A small helical binder for a Rhodobacterales GAF domain protein

The target was a GAF domain-containing protein from Rhodobacterales. Its binding site combined a short helix, neighbouring loops and several strand residues.

Target sequence: MFFADLHEDVGGRLFTITVLDRQAGLARRVYSSDPEAYPVSGTKPMAQGAWTQMVIDRGETFVANTVAEFAIYFADHALIESLGCKSALNMPILNDEQVIGTVNVLDEEHYFSPDRVRICQSAIRHRHKELIAVLQALAP

Starting binder: LKKEYQGQDPKAMQEVIKIAKKYKDDPEKANKMVKKYIDKNPGKITIPAAYKLMLEVMGLPEWQ

A model of the two together, with the target as the first chain:
Amino acid sequence: MFFADLHEDVGGRLFTITVLDRQAGLARRVYSSDPEAYPVSGTKPMAQGAWTQMVIDRGETFVANTVAEFAIYFADHALIESLGCKSALNMPILNDEQVIGTVNVLDEEHYFSPDRVRICQSAIRHRHKELIAVLQALAP
Amino acid sequence: LKKEYQGQDPKAMQEVIKIAKKYKDDPEKANKMVKKYIDKNPGKITIPAAYKLMLEVMGLPEWQ
Repeated sequence: MFFADLHEDVGGRLFTITVLDRQAGLARRVYSSDPEAYPVSGTKPMAQGAWTQMVIDRGETFVANTVAEFAIYFADHALIESLGCKSALNMPILNDEQVIGTVNVLDEEHYFSPDRVRICQSAIRHRHKELIAVLQALAP
Repeated sequence: LKKEYQGQDPKAMQEVIKIAKKYKDDPEKANKMVKKYIDKNPGKITIPAAYKLMLEVMGLPEWQ
């Protein structure tokens, strides 16, 4: 399975992938390493605010290395923490300079050093064409 | 699926709903109060069910 292989390359205690439907203003989780906590089901309104401006609008990677840092942005911060996750990395996936989805990686406190972020981004970059093709097949 | 709520203690579900409604406009506080309830009432509701119920009542996304 492509997403599971990508998870192995990227790492993370919790690993999810989201696809955007910009026309509908929705986001859909298409892969989860913990389906009980984060199921692959339904669609949700696209997030609003500073995180969306950074990750979705500007195509920039978001990093938070403590719960206090990401609790500002994530309504599910206590659920995240209950899974043993205290850091988060959200990497936008771009096609033709437009973000079409995100790869989301969460792990223990301070896991995402600059070197770790670079490793995760490299893993995505190595699989970029295949990832785009898979996400386009899953998009509405 | 509503299966994640089947078998949960009805009182525990009601208390999580109360917390979520009381703190509907303060997600950080709602998260904290649900955590406090879970810590004091182990085994009454699963941790994922409690937080997902809270988020559902508040109309908030599971961000990840």

At the start, the binder's second and third helices lay against target residues A75 to L79, while its C-terminal tail reached the target's strands at T16, R29, N90 and L106. All structures and binding outcomes here were computed, and none was measured. Each trial mutated the working design, meaning the best variant up to that point.

Trial 1. W63S replaced a tail tryptophan that had rested against target A47, W51 and F74 and made a backbone hydrogen bond to D76. For the binder carrying W63S, predicted association was favored over the starting design, and the mutation was kept. Serine retained the F74 contact and the backbone bond and added a side-chain bond to target D76. That polar pairing probably outweighed the lost nonpolar surface.

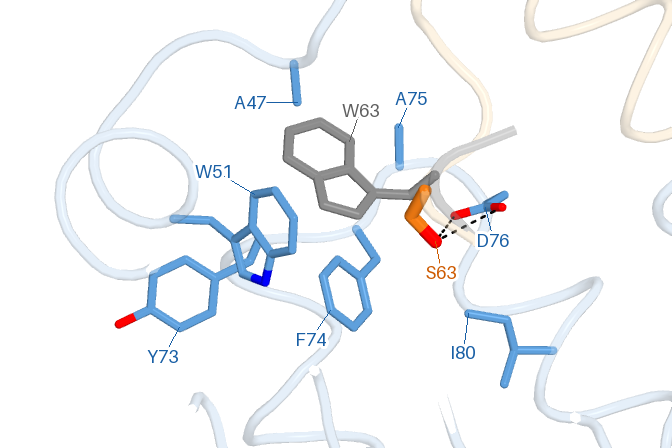
W63S is shown with the old side chain gray, the new one orange and target residues, including W51, F74 and D76, blue. Here and below, any dashes link polar atoms that lie close in one sampled model; a bond that most other predictions lack is treated as absent in the text.

Trial 2. S63Q lengthened the residue whose hydroxyl had bonded to target D76. The mutation pushed predicted binding downward, so serine stayed. Glutamine still touched target F74 but held D76 through the backbone alone, suggesting that its amide lay too far out to replace the hydroxyl.

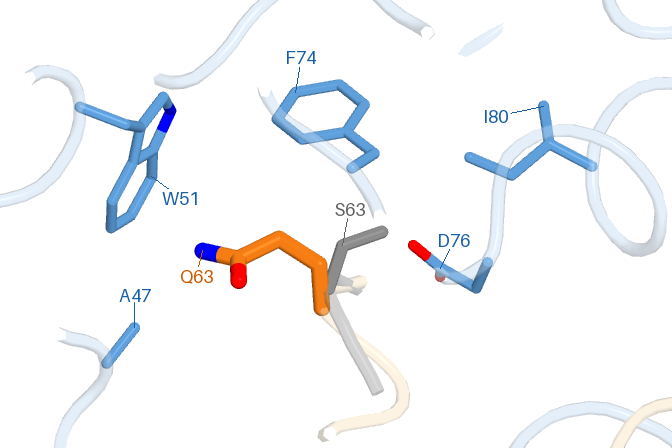
S63Q is shown beside target W51, F74 and D76.

Trial 3. S63N+Q64V changed both that serine and the terminal glutamine, which had touched target Y38, I80 and L106 and bonded to N90, with backbone bonds to T16 and R29. For modelled binding, the pair was harmful and was dropped. Valine found nonpolar contacts, including target L14, but position 63 lost its bonds to D76, and binder E62 came close to that like-charged residue. Either mutation could have been responsible.

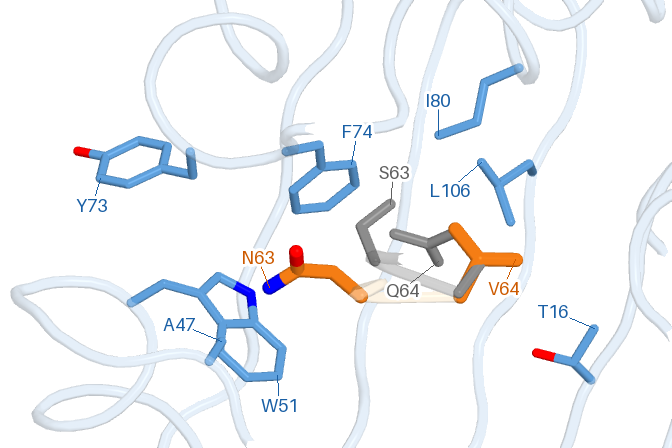
S63N+Q64V is shown among target T16, W51, F74, I80 and L106.

Trial 4. Q64T altered only the glutamine that had reached target N90. Computed association was disfavored relative to the working design, which stayed unchanged. Threonine bonded to target T16 and still touched Y38 and L106, but lost N90 and I80. A short, branched side chain apparently could not span this space.

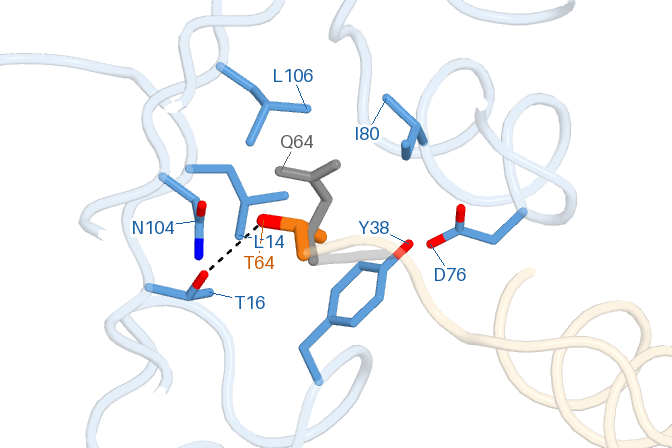
Q64T is shown with target T16, Y38, I80 and L106.

Trial 5. K36E+L60I reversed the charge of a binder residue with no stable target contact and reshaped a leucine lying against target A75. Together they left predicted binding about where it was, and neither was kept. The new glutamate found no partner and isoleucine only grazed A75, so that contact seemed to matter little.

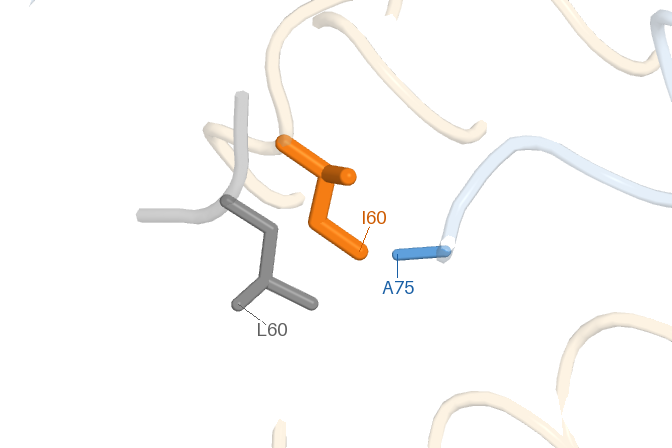
L60I is shown next to target A75.

Trial 6. K2N+E62L replaced a lysine outside the interface and a tail glutamate that had formed a salt bridge with target R29. For predicted binding, the pair was beneficial, and both entered the working design. Binder N2 made no lasting contact, whereas L62 lay against target Y38 and bonded to R29 through its backbone. Covering an aromatic ring may have been worth more than the ion pair, although neither mutation was tested alone.

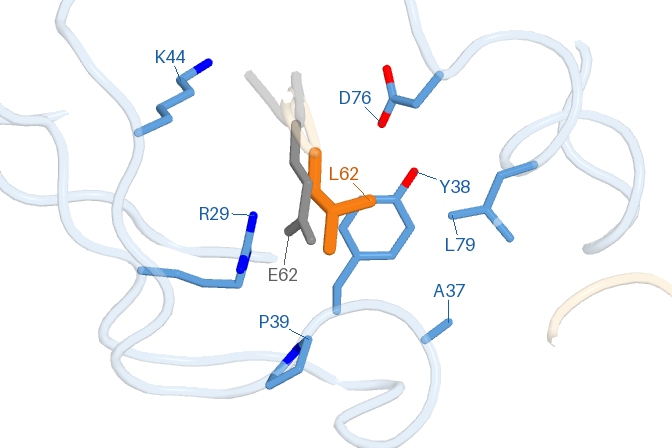
E62L is shown near target R29, Y38 and P39.

Trial 7. A12P put proline into the binder's first helix, where alanine had not engaged the target. Expected association was on par with the working design, and alanine remained. Proline can disturb a helix, but here it changed no interface contacts.

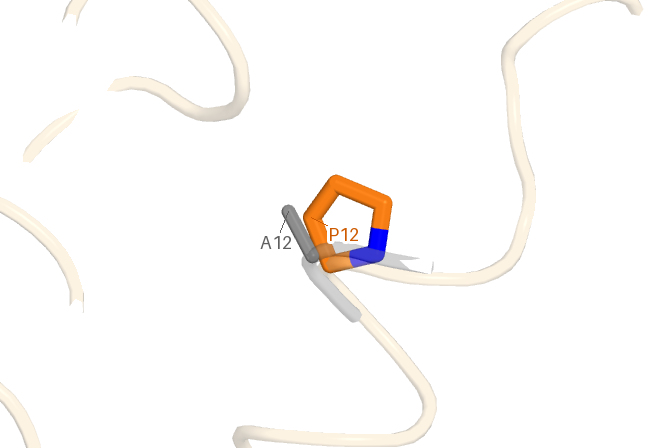
A12P is shown with no target residue near enough to draw.

Trial 8. L62M exchanged the leucine on target Y38 for an unbranched side chain. This moved computed binding downward, and leucine was retained. Methionine kept the same partners, so local contacts did not explain the result. Farther away, the binder's third helix lost contacts with target L79, S82 and L83, which may have contributed.

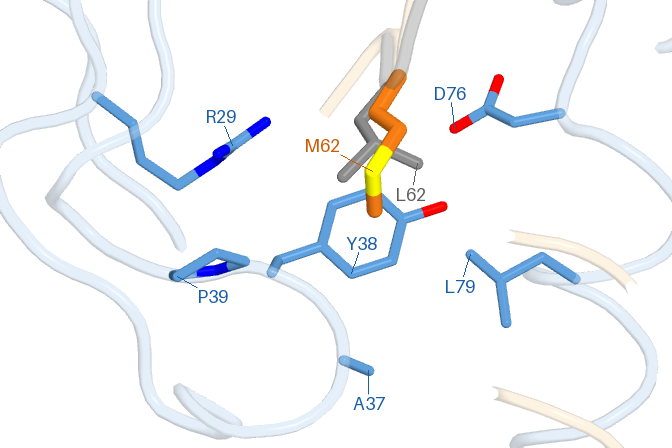
L62M is shown with target R29, Y38 and L79.

Trial 9. E4L replaced a glutamate near the binder's N terminus that had no persistent target partner. The mutation was predicted to benefit binding and was carried forward. The backbone of L4 bonded to target E36, and binder K3 settled against the same residue. Removing a negative charge plausibly let this segment approach the acidic side chain.

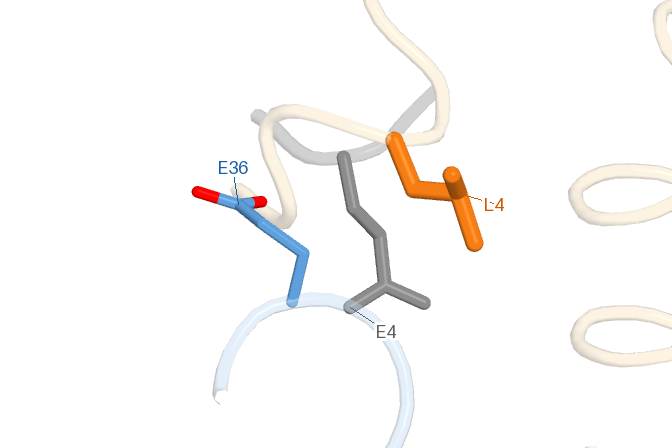
E4L is shown near target E36, with the old binder laid onto the new pose.

Trial 10. P48F enlarged a third-helix residue that had sat against target S82 and L83. For this variant, modelled association was less favorable than for the working design, so proline stayed. Phenylalanine reached target E36, A37 and L79 but left S82, while binder K3, I47 and K52 each lost contact with a partner. The ring probably crowded its neighbours.

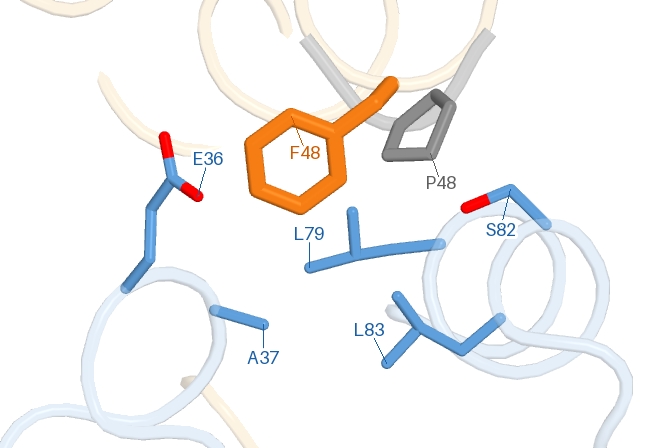
P48F is shown among target E36, A37, L79, S82 and L83.

Trial 11. K52L removed a lysine that had bonded to the backbone of target E36 and touched A37 and L79. Predicted binding basically went nowhere, and lysine was retained. Leucine kept only L79, but binder L4 gained contacts with target E36 and A37, perhaps compensating for the missing bond.

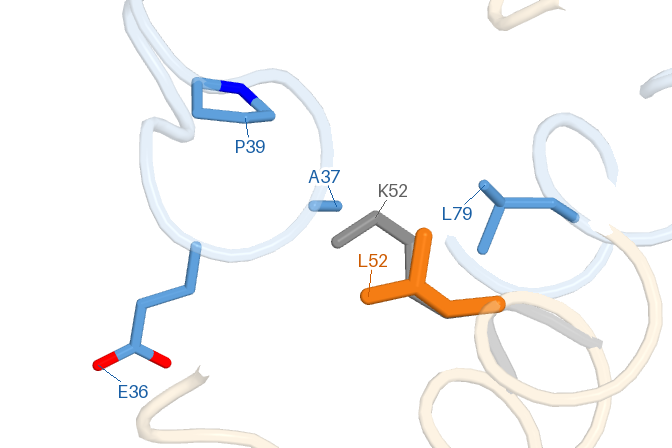
K52L is shown beside target E36, A37 and L79.

Trial 12. Y51H substituted a smaller ring for the binder tyrosine covering target A78 and L79. For computed binding, it was inconsequential and was not adopted. Histidine covered the same residues, suggesting that either flat ring suited this surface.

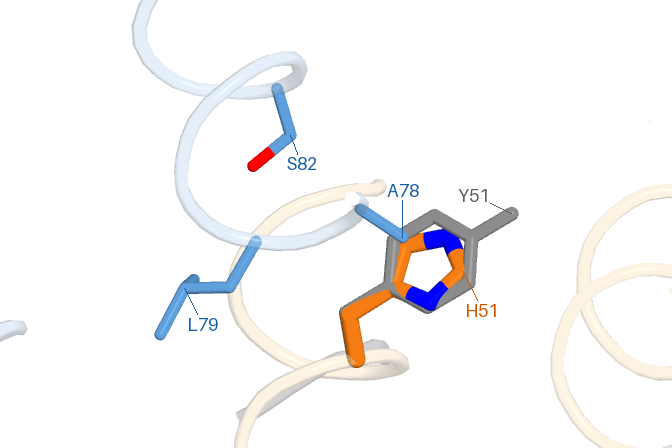
Y51H is shown against target A78, L79 and S82.

Trial 13. Y51I replaced the same tyrosine over target A78 and L79 with a branched aliphatic residue. Predicted association was strongly disfavored, and the working design kept tyrosine. Isoleucine touched both residues and also target D76, but binder P48 lost target L83, and binder L55 lost target L79. The position seemed to need a flat shape to seat the helix, which hydrophobicity alone did not supply.

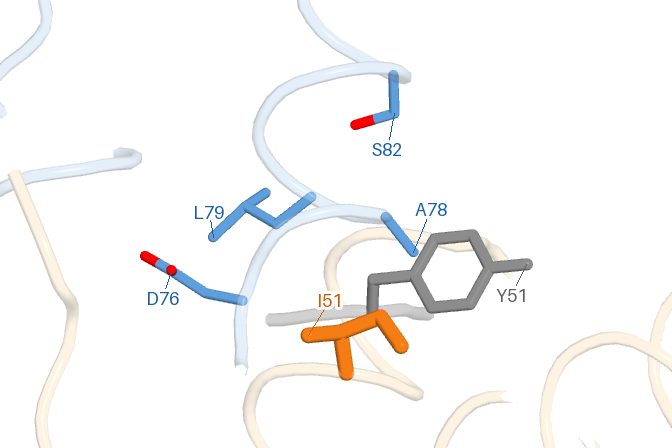
Y51I is shown with target D76, A78, L79 and S82.

Trial 14. Q64F put an aromatic ring in place of the glutamine that had bonded to target N90 and touched Y38 and L106. Modelled binding stayed roughly level, and glutamine remained. Phenylalanine preserved the backbone bonds to target T16 and R29 and nestled among F74, I80, N104 and L106. Unlike threonine, it was apparently large enough to offset the lost polar bond through packing.

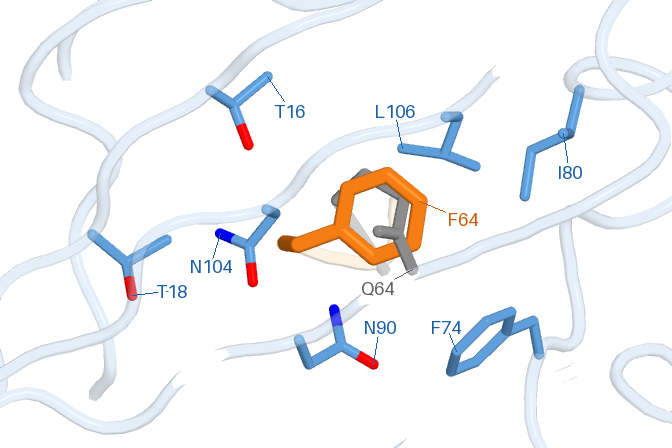
Q64F is shown among target F74, I80, N90, N104 and L106.

Trial 15. K52V+L55H changed the lysine bonded to target E36 and a leucine resting on target D76 and L79. The combination harmed predicted binding and was discarded. Valine could not make the E36 bond, and histidine lost L79. Since K52L had shed the same bond without penalty, L55H was a plausible cause, but valine's poor fit to helices could also have mattered.

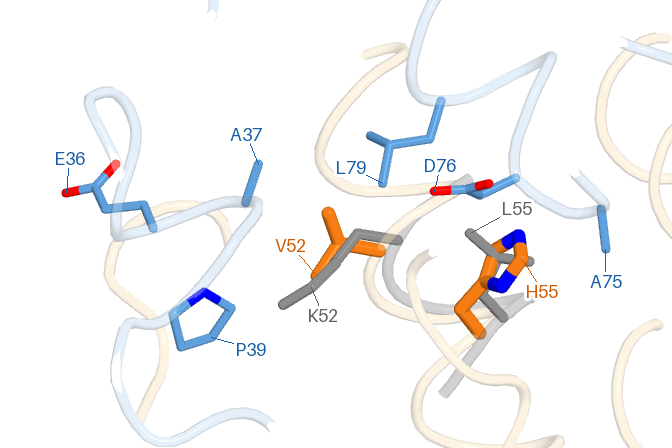
K52V+L55H is shown near target E36, A37, D76 and L79.

Trial 16. K3R conserved the charge of a residue that had leaned on target E36 and bonded to it through the backbone. Computed association matched that of the working design, which kept lysine. Arginine maintained the contact without the bond, while binder L4 gained packing against E36, possibly an even exchange.

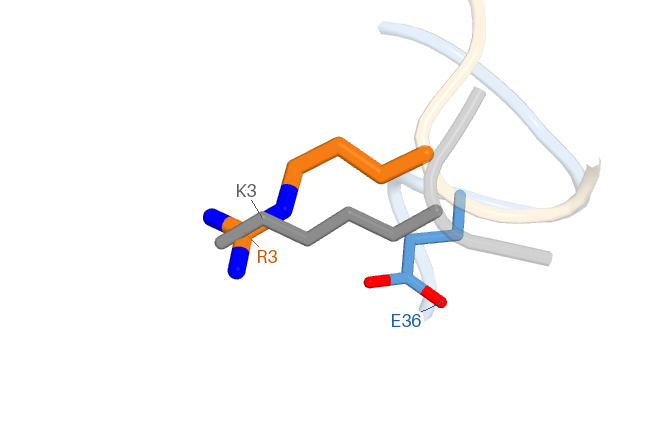
K3R is shown beside target E36.

Trial 17. K52W placed a bulky ring where lysine had spanned target E36, A37 and L79. It drove expected binding downward and was not kept. Tryptophan bonded to the backbone of target A37 and touched P39 but left L79, and binder P48 came away from target S82 and L83. Its bulk probably displaced the helix in a way that leucine had not.

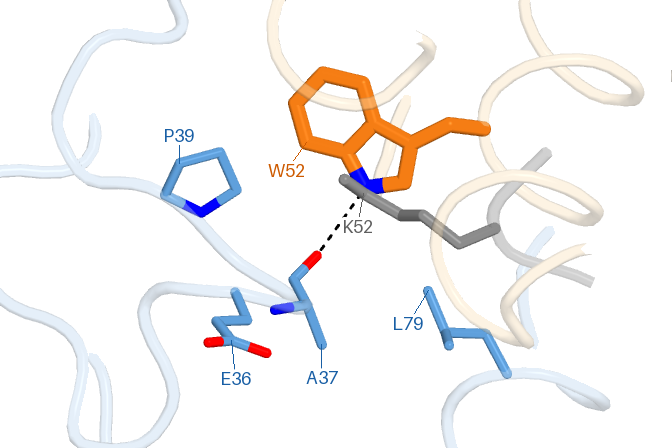
K52W is shown with target E36, A37, P39 and L79.

Trial 18. I47P replaced an isoleucine early in the third helix that had touched target S82. For predicted binding, the mutation was beneficial, and it was kept. Proline scarcely reached S82, but binder Y51 now did, and binder L4 lay against target E36. Proline often suits the first turn of a helix and may have helped to position its neighbours.

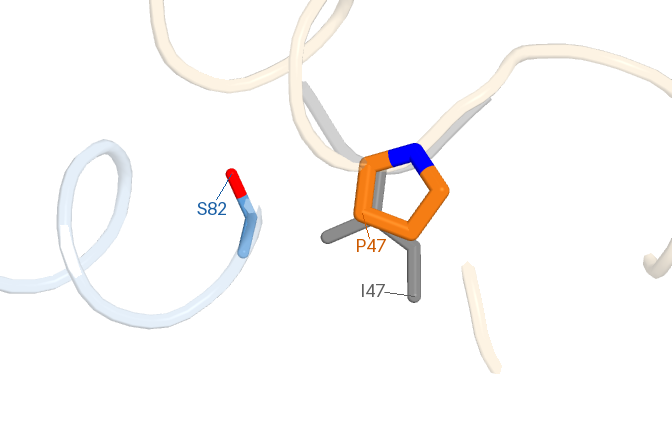
I47P is shown next to target S82.

The best design overall carried K2N+E4L+I47P+E62L+W63S and was predicted to bind far better than the start, with a confidently modelled interface.

Final binder: LNKLYQGQDPKAMQEVIKIAKKYKDDPEKANKMVKKYIDKNPGKITPPAAYKLMLEVMGLPLSQ

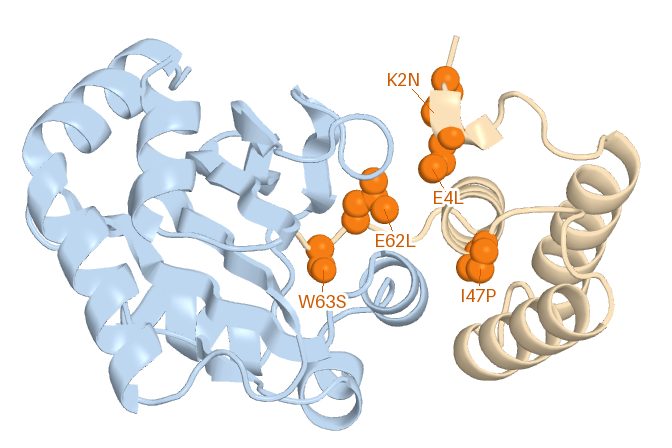
The final complex is shown with the target pale blue, the binder pale orange and side chains that differ from the start as orange spheres.

In the binder's tail, the predictions favored backbone hydrogen bonds to target T16, R29, K44 and D76, supported by well-fitted side chains. These were leucine at 62 against target Y38, serine at 63 bonded to target D76, and a long residue at 64, either glutamine or phenylalanine. Along the target's helix, they favored prolines at binder 47 and 48, a flat ring at 51, lysine or leucine at 52 and probably leucine at 55, while binder E28 and N31, never varied, bonded to target H77. Near target E36, they preferred leucine to glutamate at binder 4 and accepted lysine or arginine at 3.

The predictions weighed most heavily against isoleucine at binder 51. They also disfavored bulky aromatics at 48 and 52, methionine at 62, tryptophan or glutamine at 63, and a short, branched side chain at 64.